# Mutations in a minibinder against DNA distortion polypeptide 3

The target was bacterial DNA distortion polypeptide 3.

Target sequence: MSYRLIDFLNSDDAMLFTILAKNLKEKYACVCKVRLSEFLYSTQQEGSKEFYDEFQTVNLITVPFAIFDVTTGKLSATVFFNKNGFDGKGLLEAKGILCIGISDYKDVLISEDLAIFMV

Starting minibinder: NHIEAKMKRYQKLLKWLLETLPQLQALLAQLIQAFKDAGGDGERQADLQAKIKDTEREISKVKKHIVEARAMLAKLAQ

Predicted complex (target, then binder):
């Protein structure tokens, strides 16, 4: 059994990450490919089956691009490519977090939903 | 006004695309030279060839986006 090194970002991901990093207002930053469990925590009793099941649900979902407010540490929005979808969209929207689908990295600069985050 | 705001967003996009295209073209040239320099290392050559293909695809996409951004700006200026 062996492992091989793989690239973290494909070219489309790298273009999206770069254009976000260059164009976000100073109070925001972007990270990519973080587990949804970084943002959502079960309210069930710790140690229960329900808690474990809810933890596994959020721990197995990847947030493609997370925009957070660096002054508060809070998640402000997510971005994902529409062709890939985002399994965490419903869970985050239920907590008031905007989850913005785009078709291509160029859409970052023309999206009305993202405009409030951009310089 | 909504049209003016949309024009400004597309102008910013067009500027970014026009700046990005020569950067990708320079990267492609660097990858091609690295491929030539890697003679005798088949694993490195295969990796570089995949990166060359990806970079060529991105250049093609950026060129298409430039055409589309210019068309949208022309439409909004009517």
């Amino acid at each position: 059994m062996s492992y091989r090194l793989i690239d973290f970002l494909n070219s489309d991901d790298a273009m999206l990450f770069t254009i976000l990093a260059k164009n976000l207002k100073e109070k925001y930053a972007c990270v990519c490919k973080v587990r949804l469990s970084e943002f959502l925590y079960s309210t069930q009793q710790e140690g229960s089956k329900e808690f474990y099941d809810e933890f596994q649900t959020v721990n197995l979902i990847t947030v493609p691009f997370a925009i957070f407010d660096v002054t508060t540490g809070k998640l402000s929005a997510t971005v994902f490519f529409n062709k890939n979808g985002f399994d965490g969209k419903g869970l985050l929207e239920a907590k008031g977090i905007l989850c913005i689908g785009i078709s291509d990295y160029k859409d970052v600069l023309i999206s009305e939903d993202l405009a409030i985050f951009m310089v | 006004n909504h049209i003016e705001a949309k024009m400004k967003r597309y102008q910013k996009l067009l500027k970014w695309l026009l700046e990005t295209l020569p950067q990708l073209q320079a990267l492609l040239a660097q990858l091609i030279q690295a491929f030539k320099d890697a003679g005798g290392d088949g694993e490195r050559q295969a990796d570089l060839q995949a990166k060359i293909k990806d970079t060529e695809r991105e250049i093609s996409k950026v060129k298409k986006h430039i055409v589309e951004a210019r068309a949208m700006l022309a439409k909004l200026a009517q």

All structures were modeled, and the effects on binding were estimated from them without experimental testing.

## Contacts around target Ile110 and Asp12

Round 1 introduced R9I/Y10V into the binder's first helix. Both original residues rested against target Ile110, and Arg9 also formed a salt bridge with target Glu112. The predicted effect was strongly negative. The variant could not be placed reliably on the target, so no contacts were available to explain the result. Two β-branched residues side by side may have strained the helix.

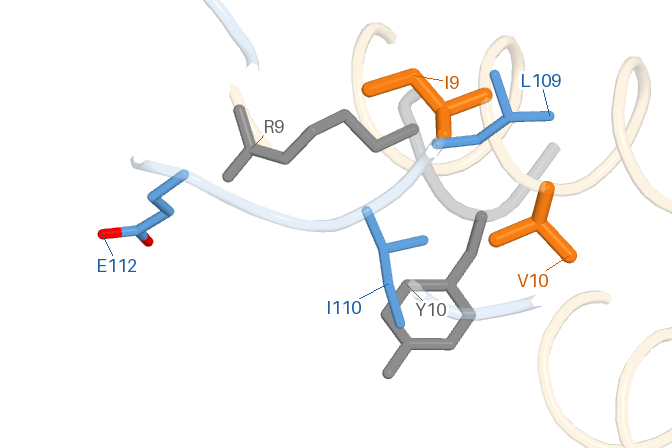
Binder mutations R9I/Y10V with target Leu109, Ile110 and Glu112, showing old side chains in gray, new ones in orange and target residues in blue. Throughout, dashed lines are the polar contacts of just the one model drawn; the text follows the consensus of the predictions, so the two can differ.

Round 2 applied Y10I/K51Q to the starting sequence, still the working design, replacing the ring beside target Ile110 and a second-helix lysine that grazed target Asp7. The pair had a negative predicted effect. Binder Ile10 only brushed Ile110, Gln51 found no lasting partner, and binder Arg9 and Leu13 also lost their packing against Ile110. Poorer coverage of this hydrophobic residue was a plausible cause.

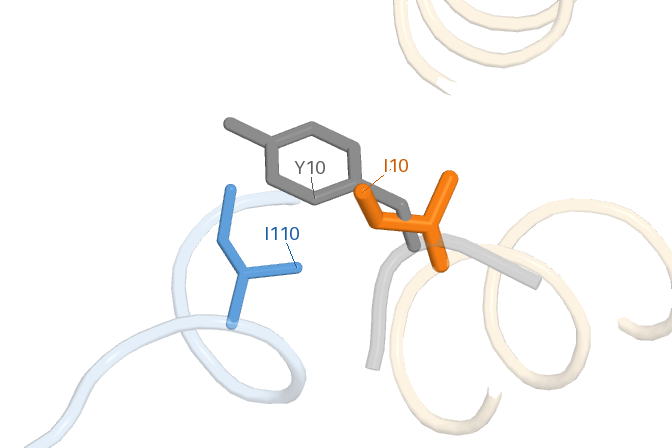
Binder mutation Y10I with target Ile110.

In round 3, Y10I/R57K combined the same tyrosine replacement with a change to binder Arg57, which hydrogen-bonded to target Ser11 and paired with target Asp12. The predicted effect was again negative. Lys57 held neither contact, and binder positions 9, 10 and 13 again loosened from Ile110. The recurrence pointed toward Y10I, although it was not tested alone.

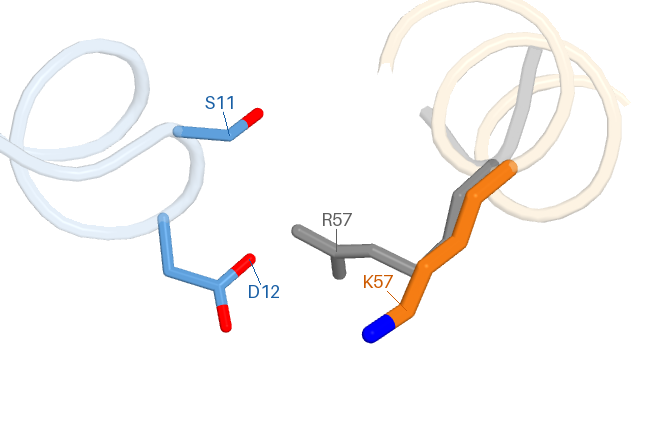
Binder mutation R57K with target Ser11 and Asp12.

Round 4 tested L13V, at a first-helix leucine nestled against target Lys106, Leu109 and Ile110. Its predicted effect was negative. Valine kept the first two contacts but lost Ile110, suggesting that it was too short to span the patch.

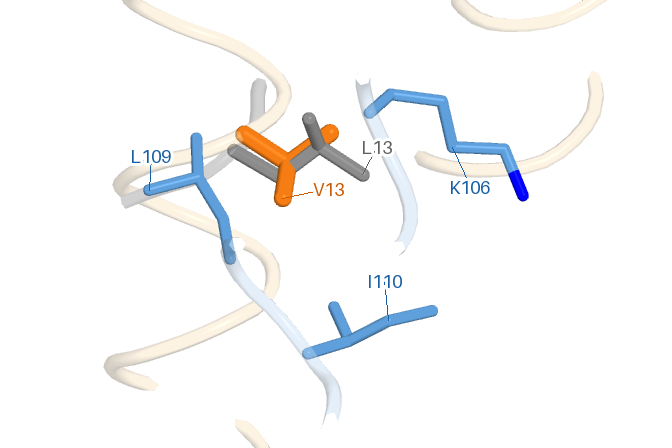
Binder mutation L13V with target Lys106, Leu109 and Ile110.

## The periphery and the hydrophobic patch

D37N, in round 5, removed a charge from a first-helix residue with no persistent target contact. The predicted effect was neutral, and the mutation was not kept. Asn37 also lacked a partner, which probably explained why the charge mattered little.

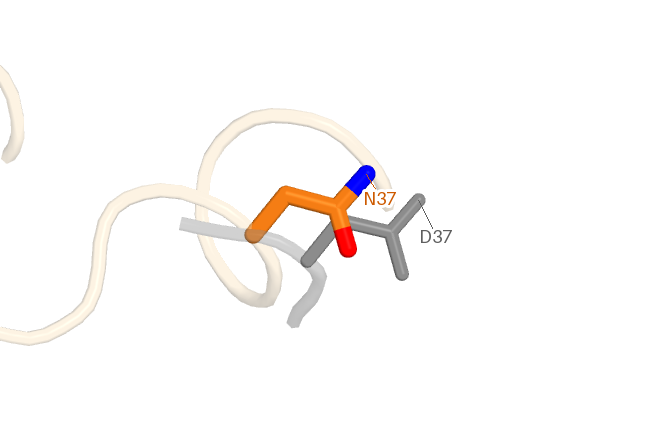
Binder mutation D37N, with no target residue near enough to draw.

Round 6 made L13F, putting a ring where leucine met target Lys106, Leu109 and Ile110. A strongly negative predicted effect followed. No dependable bound arrangement emerged; phenylalanine may have been too bulky and rigid for the space.

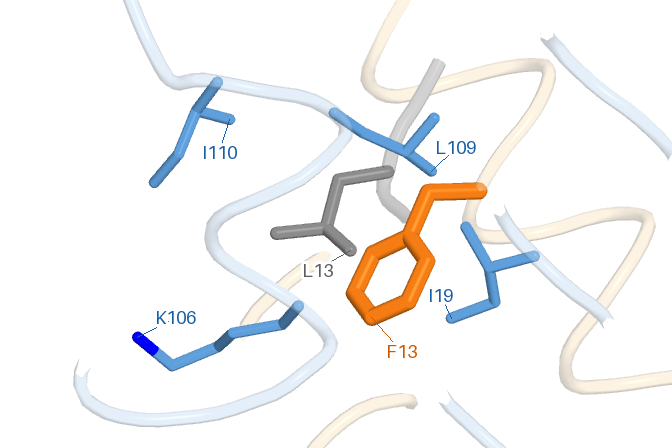
Binder mutation L13F with target Ile19, Lys106, Leu109 and Ile110.

Round 7 replaced two binder arginines through R9M/R57H. The first contacted target Ile110 and Glu112, and the second target Ser11 and Asp12. Together the mutations were predicted to be neutral, and the working design stood. Met9 lay against Ile110 without the salt bridge, while His57 made no stable contact. Either the arginines' polar contacts were dispensable, or a gain at one site offset a loss at the other.

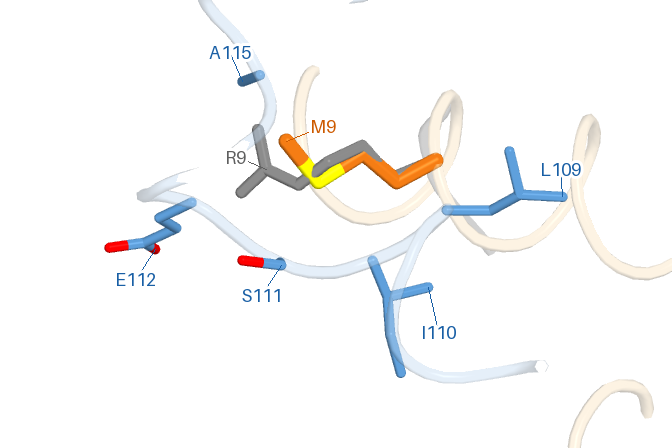
Binder mutation R9M with target residues including Ile110 and Glu112.

## The target surface from Asp104 to Ile110

Round 8 introduced H65W in the second helix, where histidine hydrogen-bonded to target Asp104 and leaned on target Tyr105 and Lys106. The predicted effect was strongly positive, and Trp65 entered the working design. It packed against all three residues, so its larger ring probably covered this surface more completely. Elsewhere, binder Arg9 gained a hydrogen bond to the target Ile110 backbone and binder Glu58 settled against Tyr105, while binder Arg57 lost its bond to target Ser11.

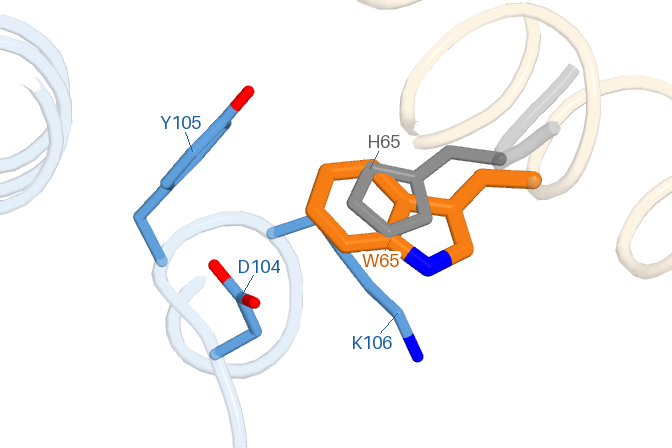
Binder mutation H65W with target Asp104, Tyr105 and Lys106.

In round 9, Y10W enlarged the binder ring touching target Ile110. The predicted effect was negligible, and Tyr10 stayed. Tryptophan preserved the contact without adding another, suggesting that either aromatic residue could serve.

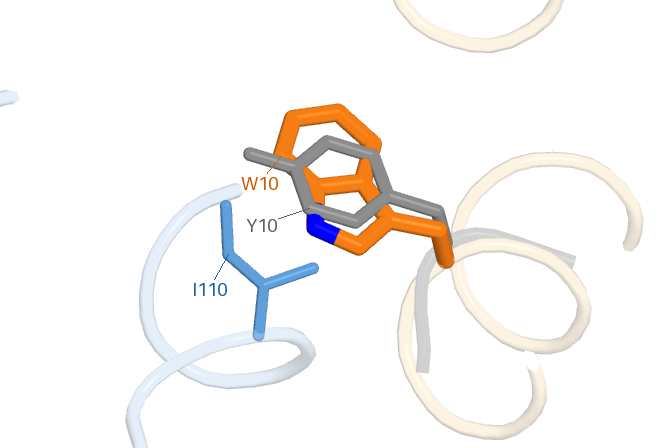
Binder mutation Y10W with target Ile110.

Round 10 tested W65Q, exchanging the ring over target Asp104, Tyr105 and Lys106 for an amide. This too had a neutral predicted effect, and Trp65 was retained. Gln65 hydrogen-bonded to Asp104 and Lys106 and lay along Lys106, while binder Trp16 rearranged its contacts and gained a hydrogen bond to Tyr105. Polar interactions apparently compensated for the lost ring.

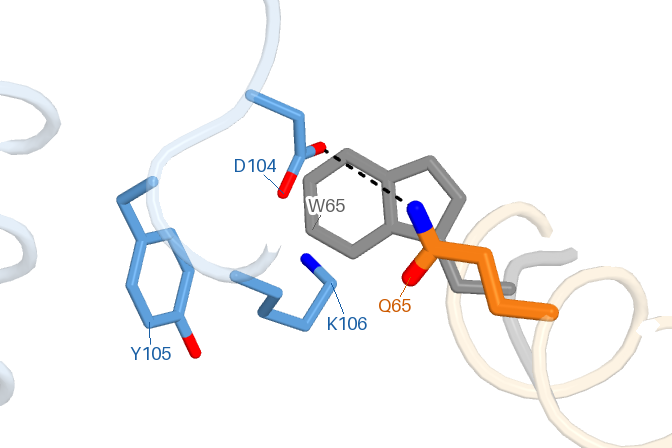
Binder mutation W65Q with target Asp104, Tyr105 and Lys106.

W65L, in round 11, replaced the same tryptophan on the same three target residues with an aliphatic side chain. Here the predicted effect was strongly negative. Leu65 touched Tyr105 and Lys106 but not Asp104, and probably supplied neither tryptophan's breadth nor a substitute for glutamine's hydrogen bonds. Reaching Asp104 could not be the whole explanation, since histidine had also done so.

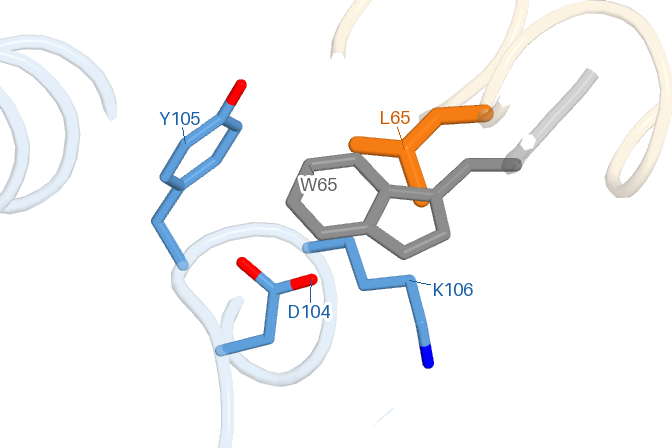
Binder mutation W65L with target Asp104, Tyr105 and Lys106.

## The binding face of the first helix

Round 12 made R9L/L13M. Binder Arg9 had contacted the side chain and backbone of target Ile110 and paired with target Glu112, while Leu13 sat against target Lys106, Leu109 and Ile110. The predicted effect was positive, and both mutations were carried forward. Leu9 kept only the Ile110 packing, Met13 kept all three partners, and binder Leu24 reached target Met15, although binder Lys12 left target Leu109. A better nonpolar fit around Ile110 was plausible, but this round could not divide the credit.

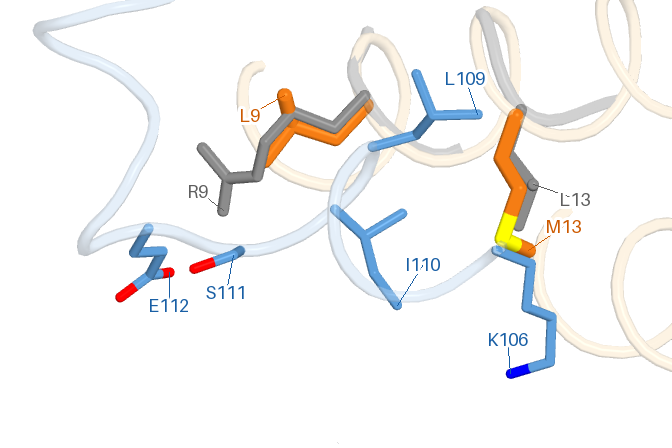
Binder mutations R9L/L13M with target residues including Lys106, Leu109, Ile110 and Glu112.

In round 13, M13A/R57K altered the methionine spanning those three target residues and the arginine that, in the working design, bonded to target Ser11 and Asp12. The combination produced a negative predicted effect. Ala13 reached only Leu109, and Lys57 retained only the Asp12 salt bridge. The reduced packing echoed L13V, though either mutation could have contributed.

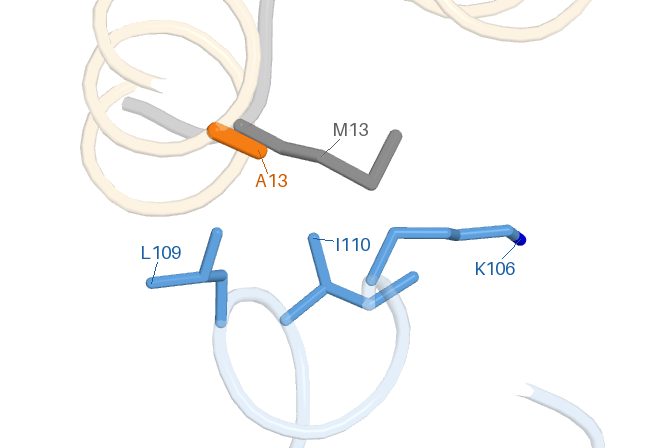
Binder mutation M13A with target Lys106, Leu109 and Ile110.

Round 14 used L9R to revert the leucine on target Ile110 while leaving Met13 in place. The reversion's predicted effect was negative. Arg9 recovered its backbone hydrogen bond and its salt bridge, but distant contacts disappeared, including binder Leu24 with target Met15 and binder Lys51 with target Asp7. This isolated a benefit of Leu9 alongside Met13. Arginine's polar bonds may not have repaid the cost of desolvating and ordering its side chain.

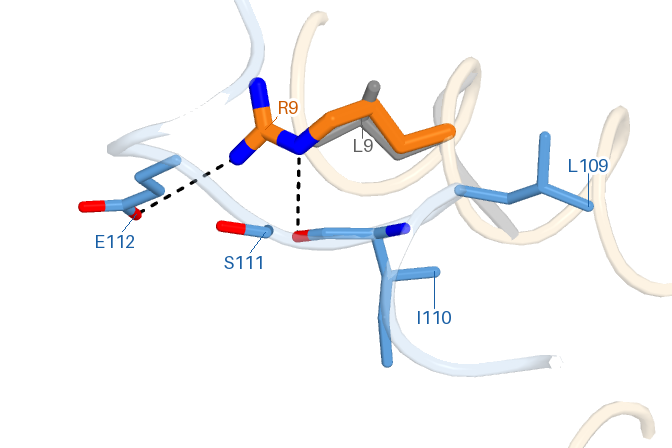
Binder mutation L9R with target Leu109, Ile110, Ser111 and Glu112.

Round 15 examined W16F, at a binder tryptophan lying among target Met15, Ile19, Tyr105 and Leu109. The predicted effect was negative. Phe16 touched the same residues, so its partners alone did not explain the result. The smaller ring may have filled the site less fully, and the binder's Leu24 and Lys51 contacts were again lost.

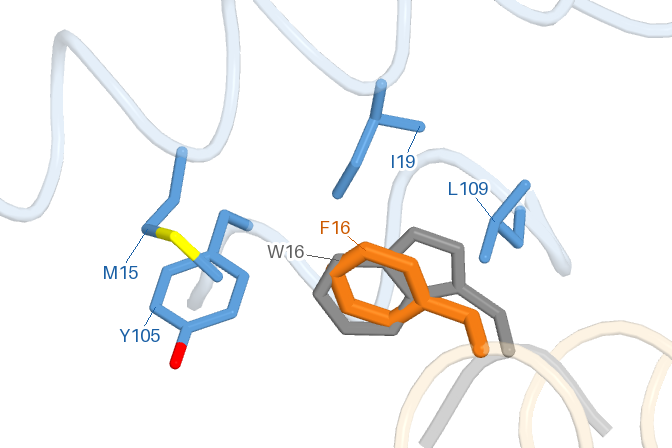
Binder mutation W16F with target Met15, Ile19, Tyr105 and Leu109.

K12F, in round 16, replaced a binder lysine that hydrogen-bonded to target Asn23 and the backbone of target Val119. It had a strongly negative predicted effect. Phe12 rested against target Lys22 and Asn23 but could donate neither hydrogen bond, and its packing was probably a poor substitute at this polar site.

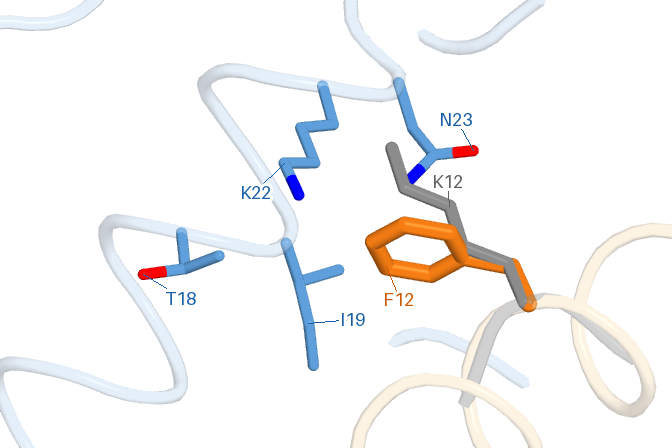
Binder mutation K12F with target Thr18, Ile19, Lys22 and Asn23, the old binder overlaid on the new pose.

## The interface as a whole

The best design carried R9L/L13M/H65W, whose combined predicted effect relative to the start was strongly positive.

Final minibinder: NHIEAKMKLYQKMLKWLLETLPQLQALLAQLIQAFKDAGGDGERQADLQAKIKDTEREISKVKKWIVEARAMLAKLAQ

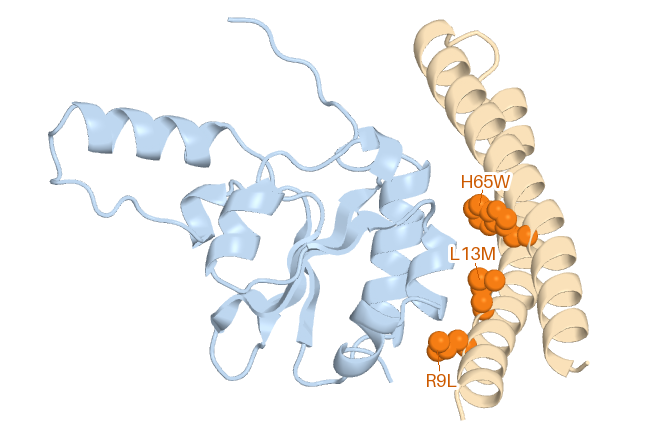
The final complex, with the target in pale blue, the binder in pale orange and side chains differing from the start as orange spheres.

The predictions favored a nonpolar first-helix face over target Met15, Ile19, Leu109 and Ile110. On the binder, this meant leucine over arginine at position 9, tyrosine or tryptophan at 10, methionine or leucine at 13 and tryptophan at 16. Binder Lys12 supplied a hydrogen-bond donor for target Asn23 and the Val119 backbone.

On the second helix, the predictions favored tryptophan's broad packing or glutamine's hydrogen bonding at position 65, opposite target Asp104 to Lys106. Binder Arg57, Glu58 and Lys61 made polar contacts around target Ser11 and Asp12, although their individual importance was not established. The changes to avoid, according to the models, were valine or phenylalanine at binder position 13, phenylalanine at 12 or 16, leucine at 65 and, on evidence from paired mutations only, β-branched residues at 10.